# Fitting a nanobody to a DUF5329 protein

The surface this nanobody covers is a patchwork of helix, strand and loop, with acidic and polar side chains surrounding a few places for nonpolar packing. It belongs to a DUF5329 domain-containing protein from a gill symbiont of Solemya elarraichensis. All structures and outcomes here are computed rather than measured, with each design judged at its predicted interface.

Target sequence: MEQVLKKAVNFSALIIVSSASAGLQPAEQEAIDHLLNFVSQTDCKINRNGSYHDGPEAVAHIQKKYDYFKDKIGSAEEFIDYSATKSAMSGKYYLVQCGQEEPGTTREWLLDELGNYRSRKN

Starting nanobody (VHH): QVQLVESGGGLVQAGGSLRLSCVVSGSISDDYIMGWYRQAPGKQRELVAAISSRGSTYYVDSVKGRFTISKDNAKKTVYLQMNSLKPEDTADYFCNLRVVGRSSDGVWGQGTQVTVSS

Folding the sequences together gives this model.
């Protein structure tokens, strides 16, 4: 018995402090950080409710929504859906236009980048 | 043709401060994003801070509250004020400029080394 314990404080058991009962796993947090950095560096035009925003301005808004919804976000996909997809007030989807191409949704744009990021990590 | 020249790097003790400068030569669009990036040995280049021509800024979490990006339009210069420096901030620091709407990698400077000793 005794030695047993030095082991441990298995409590360690207690140990399992899942300190980690975090809603976000580290790999998902890294993916979210990547997407934030990706938006901040874009030279594409972001349209929110009919108004143009540059990358740093867009990411500031996304970050505010991320902070507001943080307790509901358990993945990078949920981050995109809650923070970077559409206005809660107007229901309008956020748009992105790169170069002179036809605008697409920020949702599709970020899901594509998420896929590219995950492929490079492998 | 646009060129960027960084300066202001050096050796500093932990807790110290440095101010980096990035001077832009040549003509640039009115609609741009400039950023500071850093690359430590054996690591990929990573964003540190960005500022747009419209004045919006972004900082990665590891530098928030310690670093400030700013610009002086008359001098065509972007600055990075780095306070409360840590050994982990040791890296080669690069300036980047991108023109909004061009979808390009933009222009890079040659870099300036920052070394923070404990």
């Amino acid at each position: 018995m005794e030695q047993v314990l030095k082991k441990a404080v298995n409590f360690s058991a207690l140990i399992i402090v899942s300190s980690a009962s975090a809603g976000l796993q580290p790999a998902e947090q890294e993916a979210i950080d990547h997407l934030l950095n990706f938006v901040s560096q874009t030279d594409c035009k972001i349209n929110r409710n009919g108004s143009y925003h540059d990358g740093p301005e867009a990411v500031a808004h996304i970050q505010k929504k991320y902070d507001y919804f943080k307790d509901k976000i358990g993945s990078a996909e949920e981050f995109i859906d809650y923070s970077a997809t559409k206005s809660a007030m107007s229901g309008k989807y956020y748009l992105v236009q790169c170069g002179q191409e036809e605008p697409g949704t920020t949702r599709e744009w970020l899901l594509d980048e998420l896929g590219n990021y995950r492929s490079r990590k492998n | 043709q646009v060129q960027l020249v960084e300066s202001g790097g050096g050796l500093v003790q932990a807790g110290g401060s440095l101010r980096l400068s990035c001077v832009v030569s040549g003509s640039i669009s009115d609609d741009y994003i400039m950023g500071w990036y850093r690359q430590a040995p054996g690591k990929q280049r990573e964003l540190v801070a960005a500022i747009s021509s419209r004045g919006s800024t972004y900082y990665v979490d590891s530098v928030k509250g310690r670093f400030t990006i700013s610009k002086d339009n008359a001098k065509k210069t972007v600055y990075l004020q780095m306070n409360s420096l840590k050994p982990e901030d040791t890296a080669d620091y690069f300036c980047n400029l991108r023109v909004v709407g061009r979808s390009s990698d933009g222009v890079w400077g040659q870099g300036t080394q920052v070394t923070v000793s404990s």

Numbering runs sequentially along each chain and follows no antibody scheme. Mutations are always in the binder, and each mutant is compared with its parent, the best design so far.

At the start, the binder's CDR1 loop touches target Y52 and P56. CDR2 covers target D54, P56 and E57 and reaches the helix bearing N37 and S40, while the framework meets target Q41. CDR3 runs alongside the target loop containing D43.

## 1. What does S to W at position 103 do?

It is predicted to impair binding severely. In the parent, this CDR3 serine hydrogen-bonds through its backbone to target D43 and also bonds to the backbone of target G99. With tryptophan, the nanobody has no reliable placement on the target. The broad, rigid ring may be hard to fit between these target loops, and the serine stays.

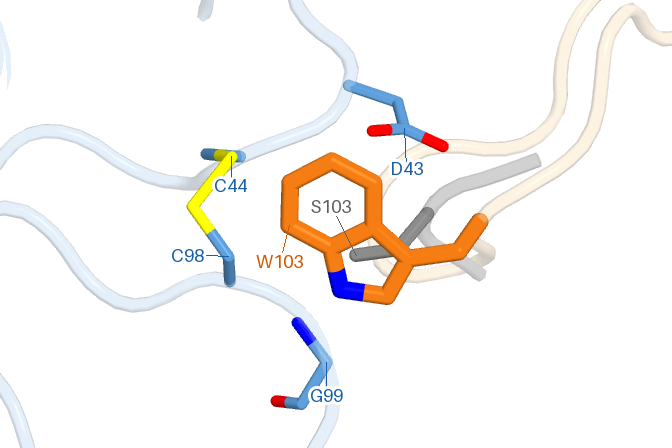
S to W at position 103 beside target D43, C98 and G99, with the old side chain gray, the new one orange and target residues blue. Each close-up shows one of several predicted models, with close polar atoms joined by dashes; a bond that most other predictions lack is treated as absent in the text.

## 2. How does G to D at position 106 fare?

The modelled interface deteriorates sharply, so the mutation is dropped. Neither residue keeps a contact with the target from this CDR3 position. Elsewhere, binder R54 and R98 gain some packing, but binder S103 and S104 lose their backbone hydrogen bonds to target D43. Glycine allows backbone shapes that other residues resist, so replacing it may disturb the loop from a distance.

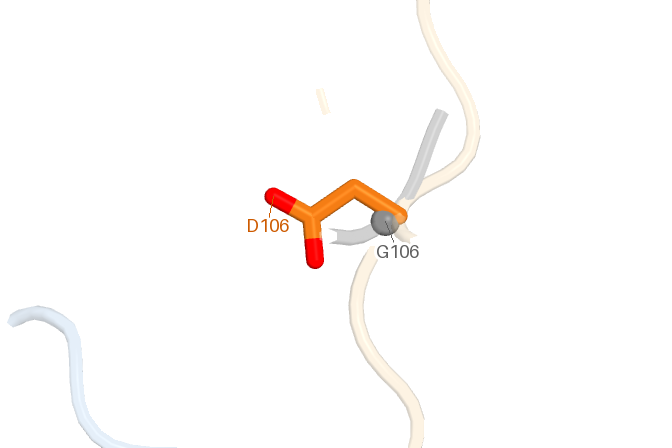
G to D at position 106, with no target residue near enough to be drawn.

## 3. What comes of S to N at position 52?

Predicted binding is about the same, and the parent stands. The CDR2 serine hydrogen-bonds to target D54 and rests against D54 and P56. Asparagine keeps the D54 contacts and adds a bond to target E57, but leaves P56. Nearby contacts shift too, with binder D31 losing its bond to target Y52, so gains and losses seem to cancel.

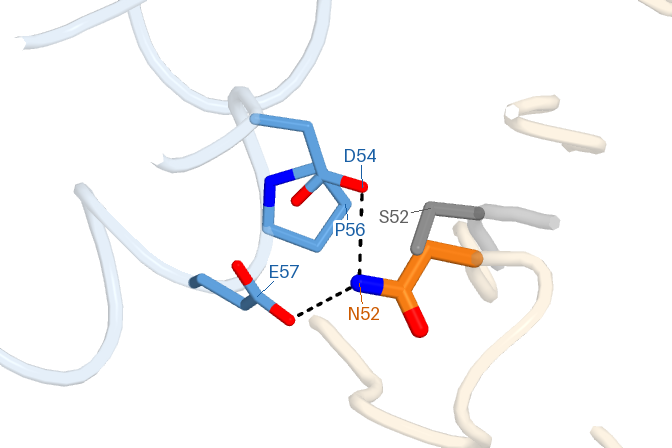
S to N at position 52, with target D54, P56 and E57.

## 4. What happens with G to V at position 101?

A large loss of binding is predicted. The CDR3 glycine forms a backbone-to-backbone hydrogen bond with target D43, whereas the mutant cannot be placed with confidence. Such a bond brings two main chains close, and a branched valine may crowd the approach or disfavor the necessary bend. Glycine is retained.

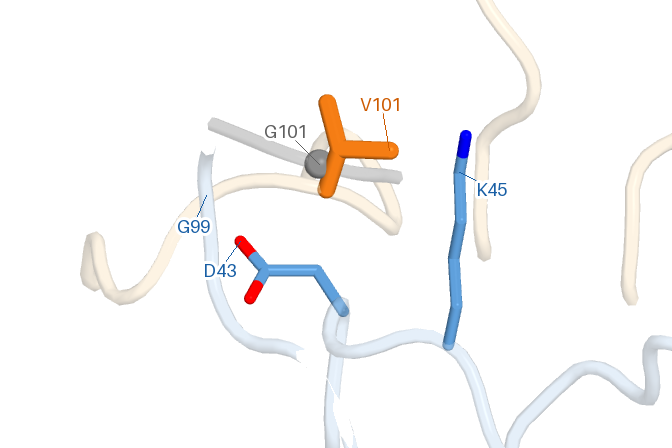
G to V at position 101, laid onto the parent's pose near target D43, K45 and G99.

## 5. What about S to P at position 29 together with I to V at position 33?

The modelled interface improves, and this double mutant becomes the parent. Both positions lie in CDR1. Residue 29 has no lasting target contact before or after, and valine at 33 sits against target P56 as isoleucine did, so the contacts do not explain the gain. Proline might steady the loop, or the smaller valine might fit more comfortably, but neither mutation can be credited alone.

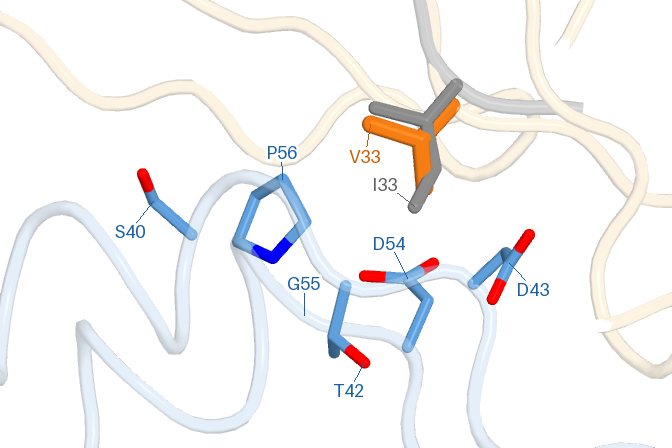
I to V at position 33, with target residues including S40, D54 and P56.

## 6. How do V to N at position 33 and S to K at position 104 act together?

They are predicted to impair binding greatly, and neither is kept. In the parent, V33 lies against target P56 and the backbone of S104 bonds to target D43. The mutant yields no dependable complex. A polar amide may be a poor partner for the proline ring, or lysine may unsettle CDR3; the two effects cannot be separated here.

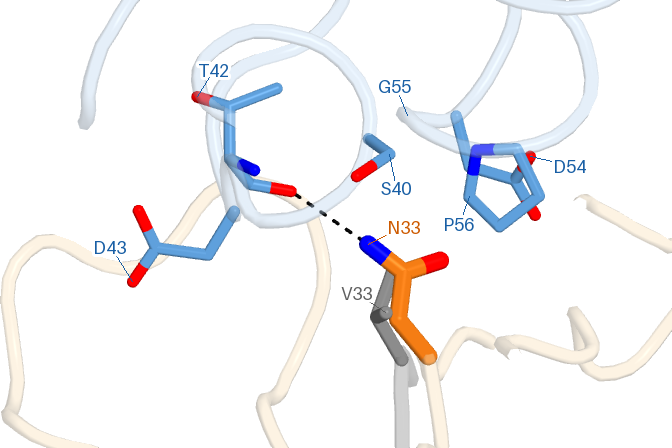
V to N at position 33, near target S40, D54 and P56.

## 7. What is the effect of D to N at position 31?

The modelled interface deteriorates, so aspartate remains. In CDR1, D31 hydrogen-bonds to target Y52 and packs against it, while lying near the like charge of target D54. Asparagine removes that repulsion but holds no consistent contact with the target. A carboxylate is generally a stronger hydrogen-bond acceptor than an amide, and the link to Y52 may be worth more than the charge relief.

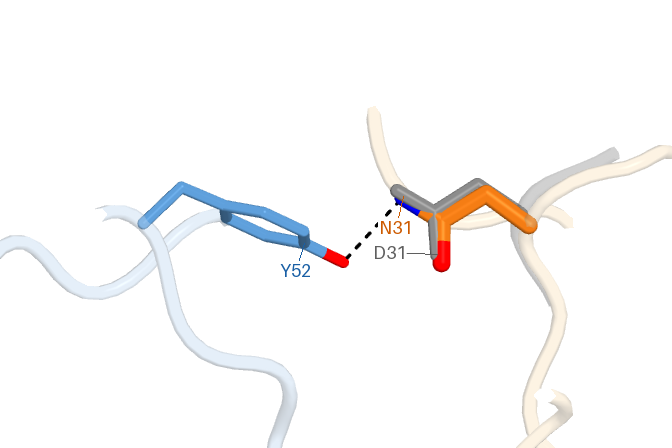
D to N at position 31, next to target Y52.

## 8. What follows from V to I at position 33 plus Y to Q at position 58?

Predicted binding falls steeply, and the parent is unchanged. Binder V33 contacts target P56, while Y58 in CDR2 spreads over target L36, N37, S40 and V59 and hydrogen-bonds to N37. How the mutant would sit is uncertain. Since the starting design accommodates isoleucine at 33, losing the broad aromatic ring is the likelier cause, although this pair does not isolate it.

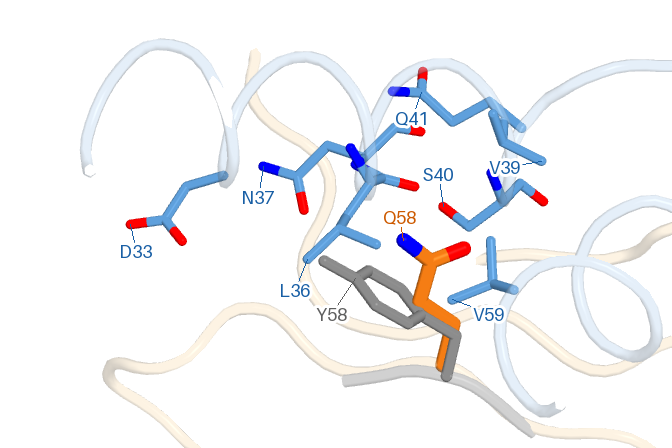
Y to Q at position 58, superposed on the parent's pose among target L36, N37, S40 and V59.

## 9. Where does S to E at position 103 lead?

The modelled interface deteriorates badly, and the mutant is set aside. The parent's serine bonds to target D43 and G99, but with glutamate no trustworthy arrangement of the two proteins emerges. One plausible reason is repulsion, since the new negative charge would lie near target D43.

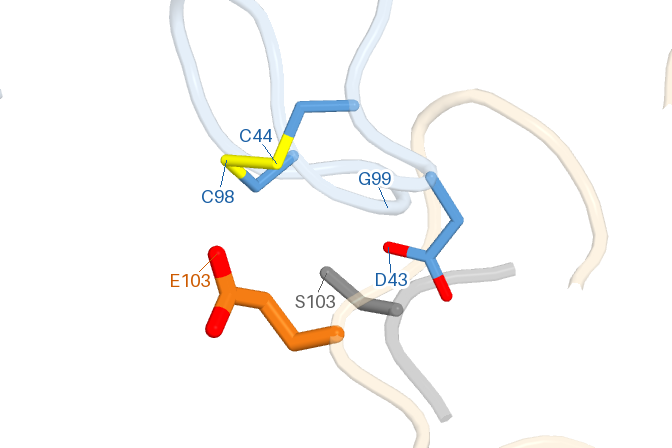
S to E at position 103, laid onto the parent's pose beside target D43, C98 and G99.

## 10. How does S to Y at position 56 turn out?

It is predicted to improve binding and is carried forward. The CDR2 serine already touches target P56 and E57. Tyrosine keeps both contacts and adds a hydrogen bond to E57. It probably suits this spot because it serves both neighbors, offering a flat ring to the proline and a hydroxyl to the glutamate.

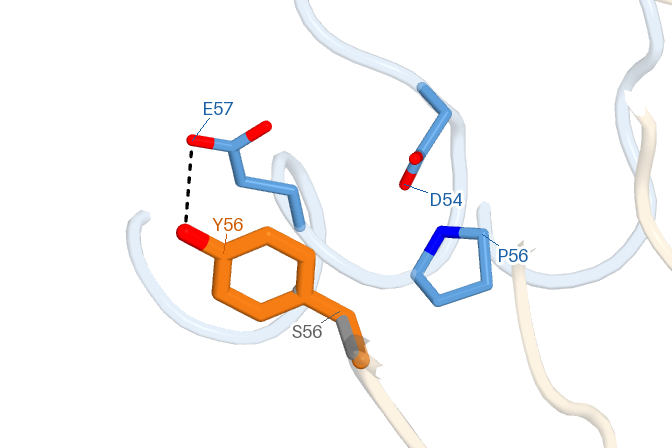
S to Y at position 56, with target D54, P56 and E57.

## 11. What does A to T at position 50 bring?

The modelled interface improves, making this mutant the new parent. Alanine in CDR2 only grazes target S40 and P56. Threonine hydrogen-bonds to the backbone of S40 and packs against S40 and Q41. Its hydroxyl and methyl appear to fill a small space beside the target helix, which seems to outweigh the loss of the bond from binder S103 to target G99.

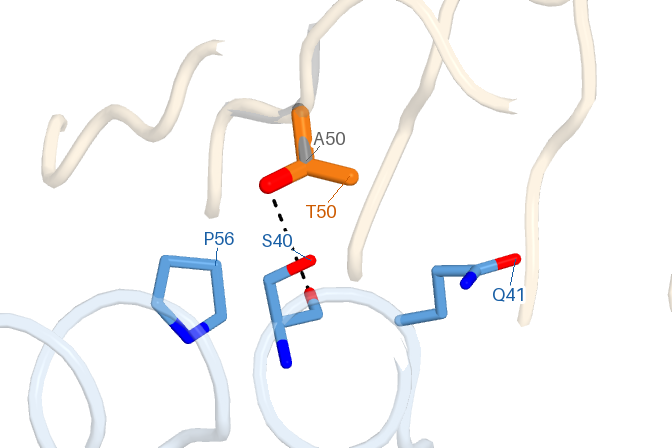
A to T at position 50, facing target S40, Q41 and P56.

## 12. What happens with S to A at position 103?

Predicted binding hardly moves, so serine stays. In the present parent, S103 holds target D43 through a backbone hydrogen bond, and alanine makes the same one. With the link to target G99 already gone, the serine hydroxyl appears to have little left to do.

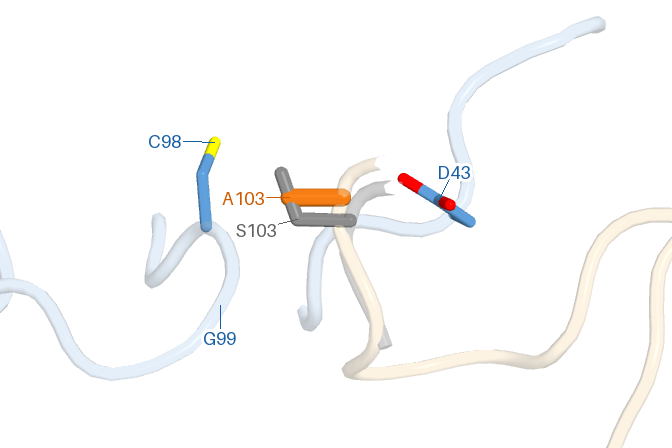
S to A at position 103, near target D43, C98 and G99.

## 13. How does S to G at position 104 compare?

The modelled interface comes out about level with the parent, which is kept. Like serine, glycine at this CDR3 position bonds to target D43 through its backbone, an interaction that needs no side chain. Binder R98 loses its packing against D43 and binder S103 loses its bond to it, at little apparent cost.

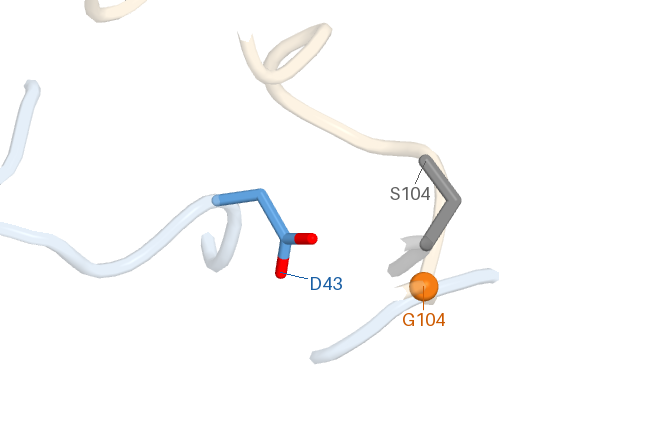
S to G at position 104, beside target D43.

## 14. What results from S to N at position 103?

Binding is expected to stay much the same, and the mutation is not adopted. Asparagine preserves the backbone bond to target D43 and adds packing against target C98, while binder R98 loses its contact with D43. This looks like an even trade.

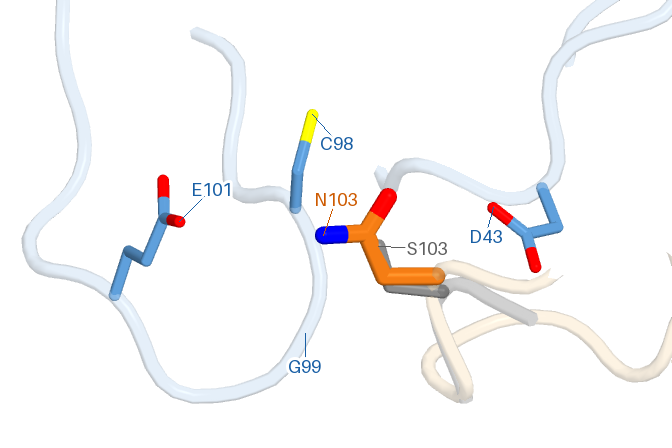
S to N at position 103, with target D43, C98, G99 and E101.

## 15. What does V to I at position 100 do?

It leaves predicted binding essentially unchanged. The CDR3 valine rests on target strand residues K45 and Y52. Isoleucine does likewise and also reaches target D43, though binder R98 no longer packs there. Either branched nonpolar side chain seems adequate for this patch, and valine is retained.

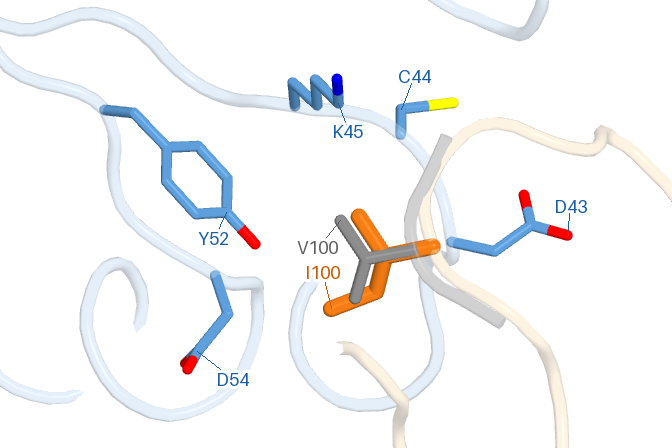
V to I at position 100, among target D43, K45 and Y52.

## 16. How does S to R at position 103 play out?

The modelled interface is neither better nor worse to any clear degree, so the parent holds. Arginine packs against target C98 and forms a salt bridge with target E101. In exchange, its backbone bond to target D43 disappears, as does the packing of binder R98 against D43. The new charge pair may simply pay for what is displaced.

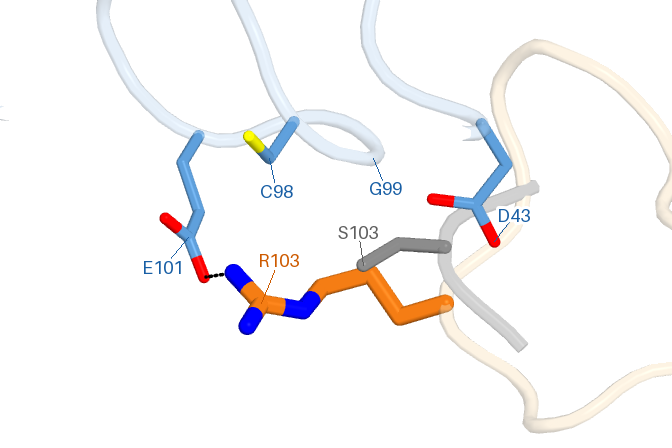
S to R at position 103, near target D43, C98, G99 and E101.

## 17. What comes of R to G at position 54?

This mutation is predicted to impair binding severely and is discarded. The CDR2 arginine lies against target Y52, hydrogen-bonds to its backbone and forms a salt bridge with target E57. Glycine has no side chain to supply these contacts and may also loosen the loop, which could explain why the mutant finds no convincing position on the target.

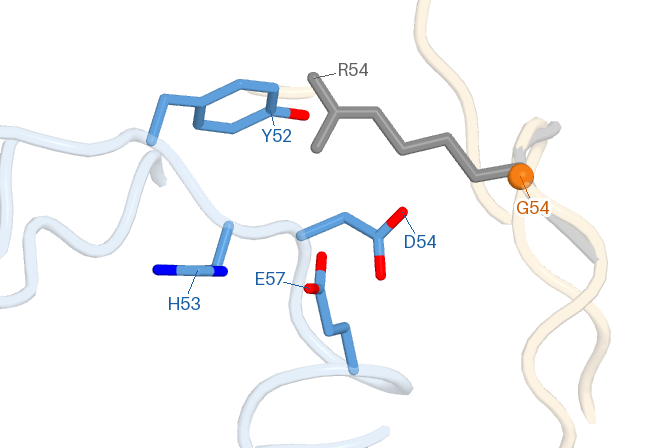
R to G at position 54, laid onto the parent's pose with target Y52, D54 and E57.

## 18. And what about R to Y at position 54?

The modelled interface again deteriorates greatly, and arginine stays. In place of the parent's contacts with target Y52 and E57, there is no well-defined complex. Tyrosine offers bulk and a hydrogen-bonding group but cannot form a salt bridge. Together with the glycine mutant, this suggests that arginine's positive charge and reach matter beside this acidic patch.

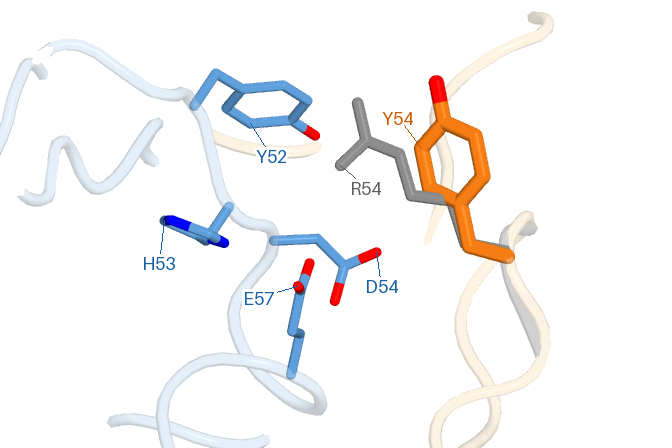
R to Y at position 54, superposed on the parent's pose near target Y52, D54 and E57.

## 19. What is the effect of S to L at position 103?

Predicted binding holds roughly steady, and the parent is kept. Leucine gives up the serine's backbone bond to target D43 and only brushes target D43, C98 and G99. In this parent, the interface seems to depend little on contacts from position 103.

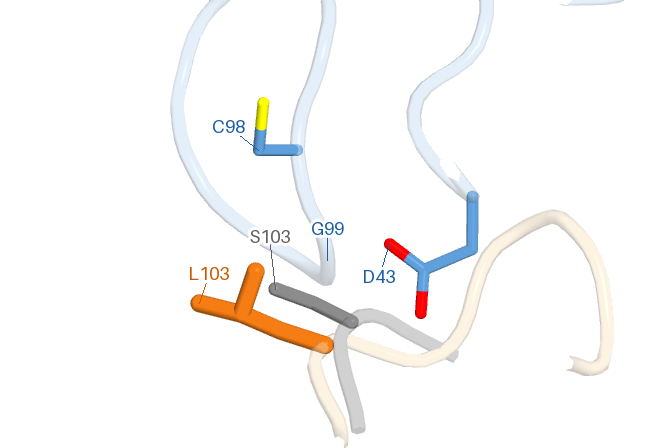
S to L at position 103, beside target D43, C98 and G99.

## The resulting design

The best design overall is mutant 11, with a confidently modelled interface and far better predicted binding than the start. It carries S to P at position 29, I to V at position 33, A to T at position 50 and S to Y at position 56.

Final sequence: QVQLVESGGGLVQAGGSLRLSCVVSGSIPDDYVMGWYRQAPGKQRELVATISSRGYTYYVDSVKGRFTISKDNAKKTVYLQMNSLKPEDTADYFCNLRVVGRSSDGVWGQGTQVTVSS

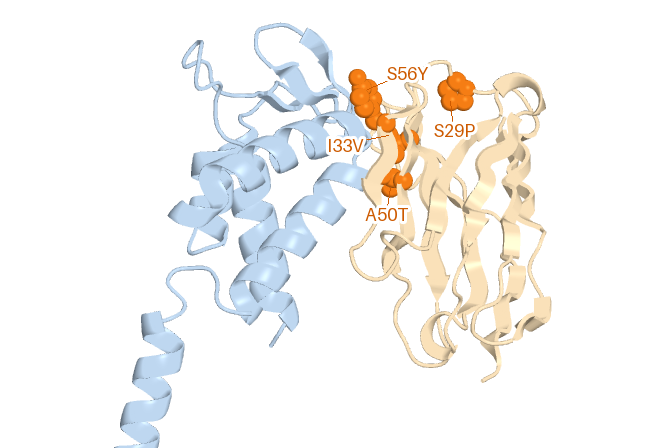
The whole final complex, with the target pale blue, the binder pale orange and the side chains that differ from the start as orange spheres.

## What this target wants from a binder

The predictions favor a CDR2 whose side chains combine packing with polar bonds: threonine at 50 against target S40 and Q41, tyrosine at 56 over target P56 and E57, and arginine at 54 linking target Y52 and E57. Tyrosine at 58 probably belongs with them, although it is changed only alongside another mutation. Position 52 accepts serine or asparagine as a partner for target D54.

In CDR1, they favor aspartate at 31 facing target Y52, and proline at 29 paired with valine at 33. Framework Y37 and L47 cover target Q41 but remain untested. In CDR3, they favor valine or isoleucine at 100 and glycine at 101 and 106, with the loop's backbone bonding to target D43.

The modelled results argue against removing the charge at 31 or 54, or putting valine at 101 or aspartate at 106. Position 103 tolerates alanine, asparagine, arginine or leucine in the final design without gaining from them. Tryptophan and glutamate, tested there only in earlier parents, are predicted to impair binding greatly and are best avoided.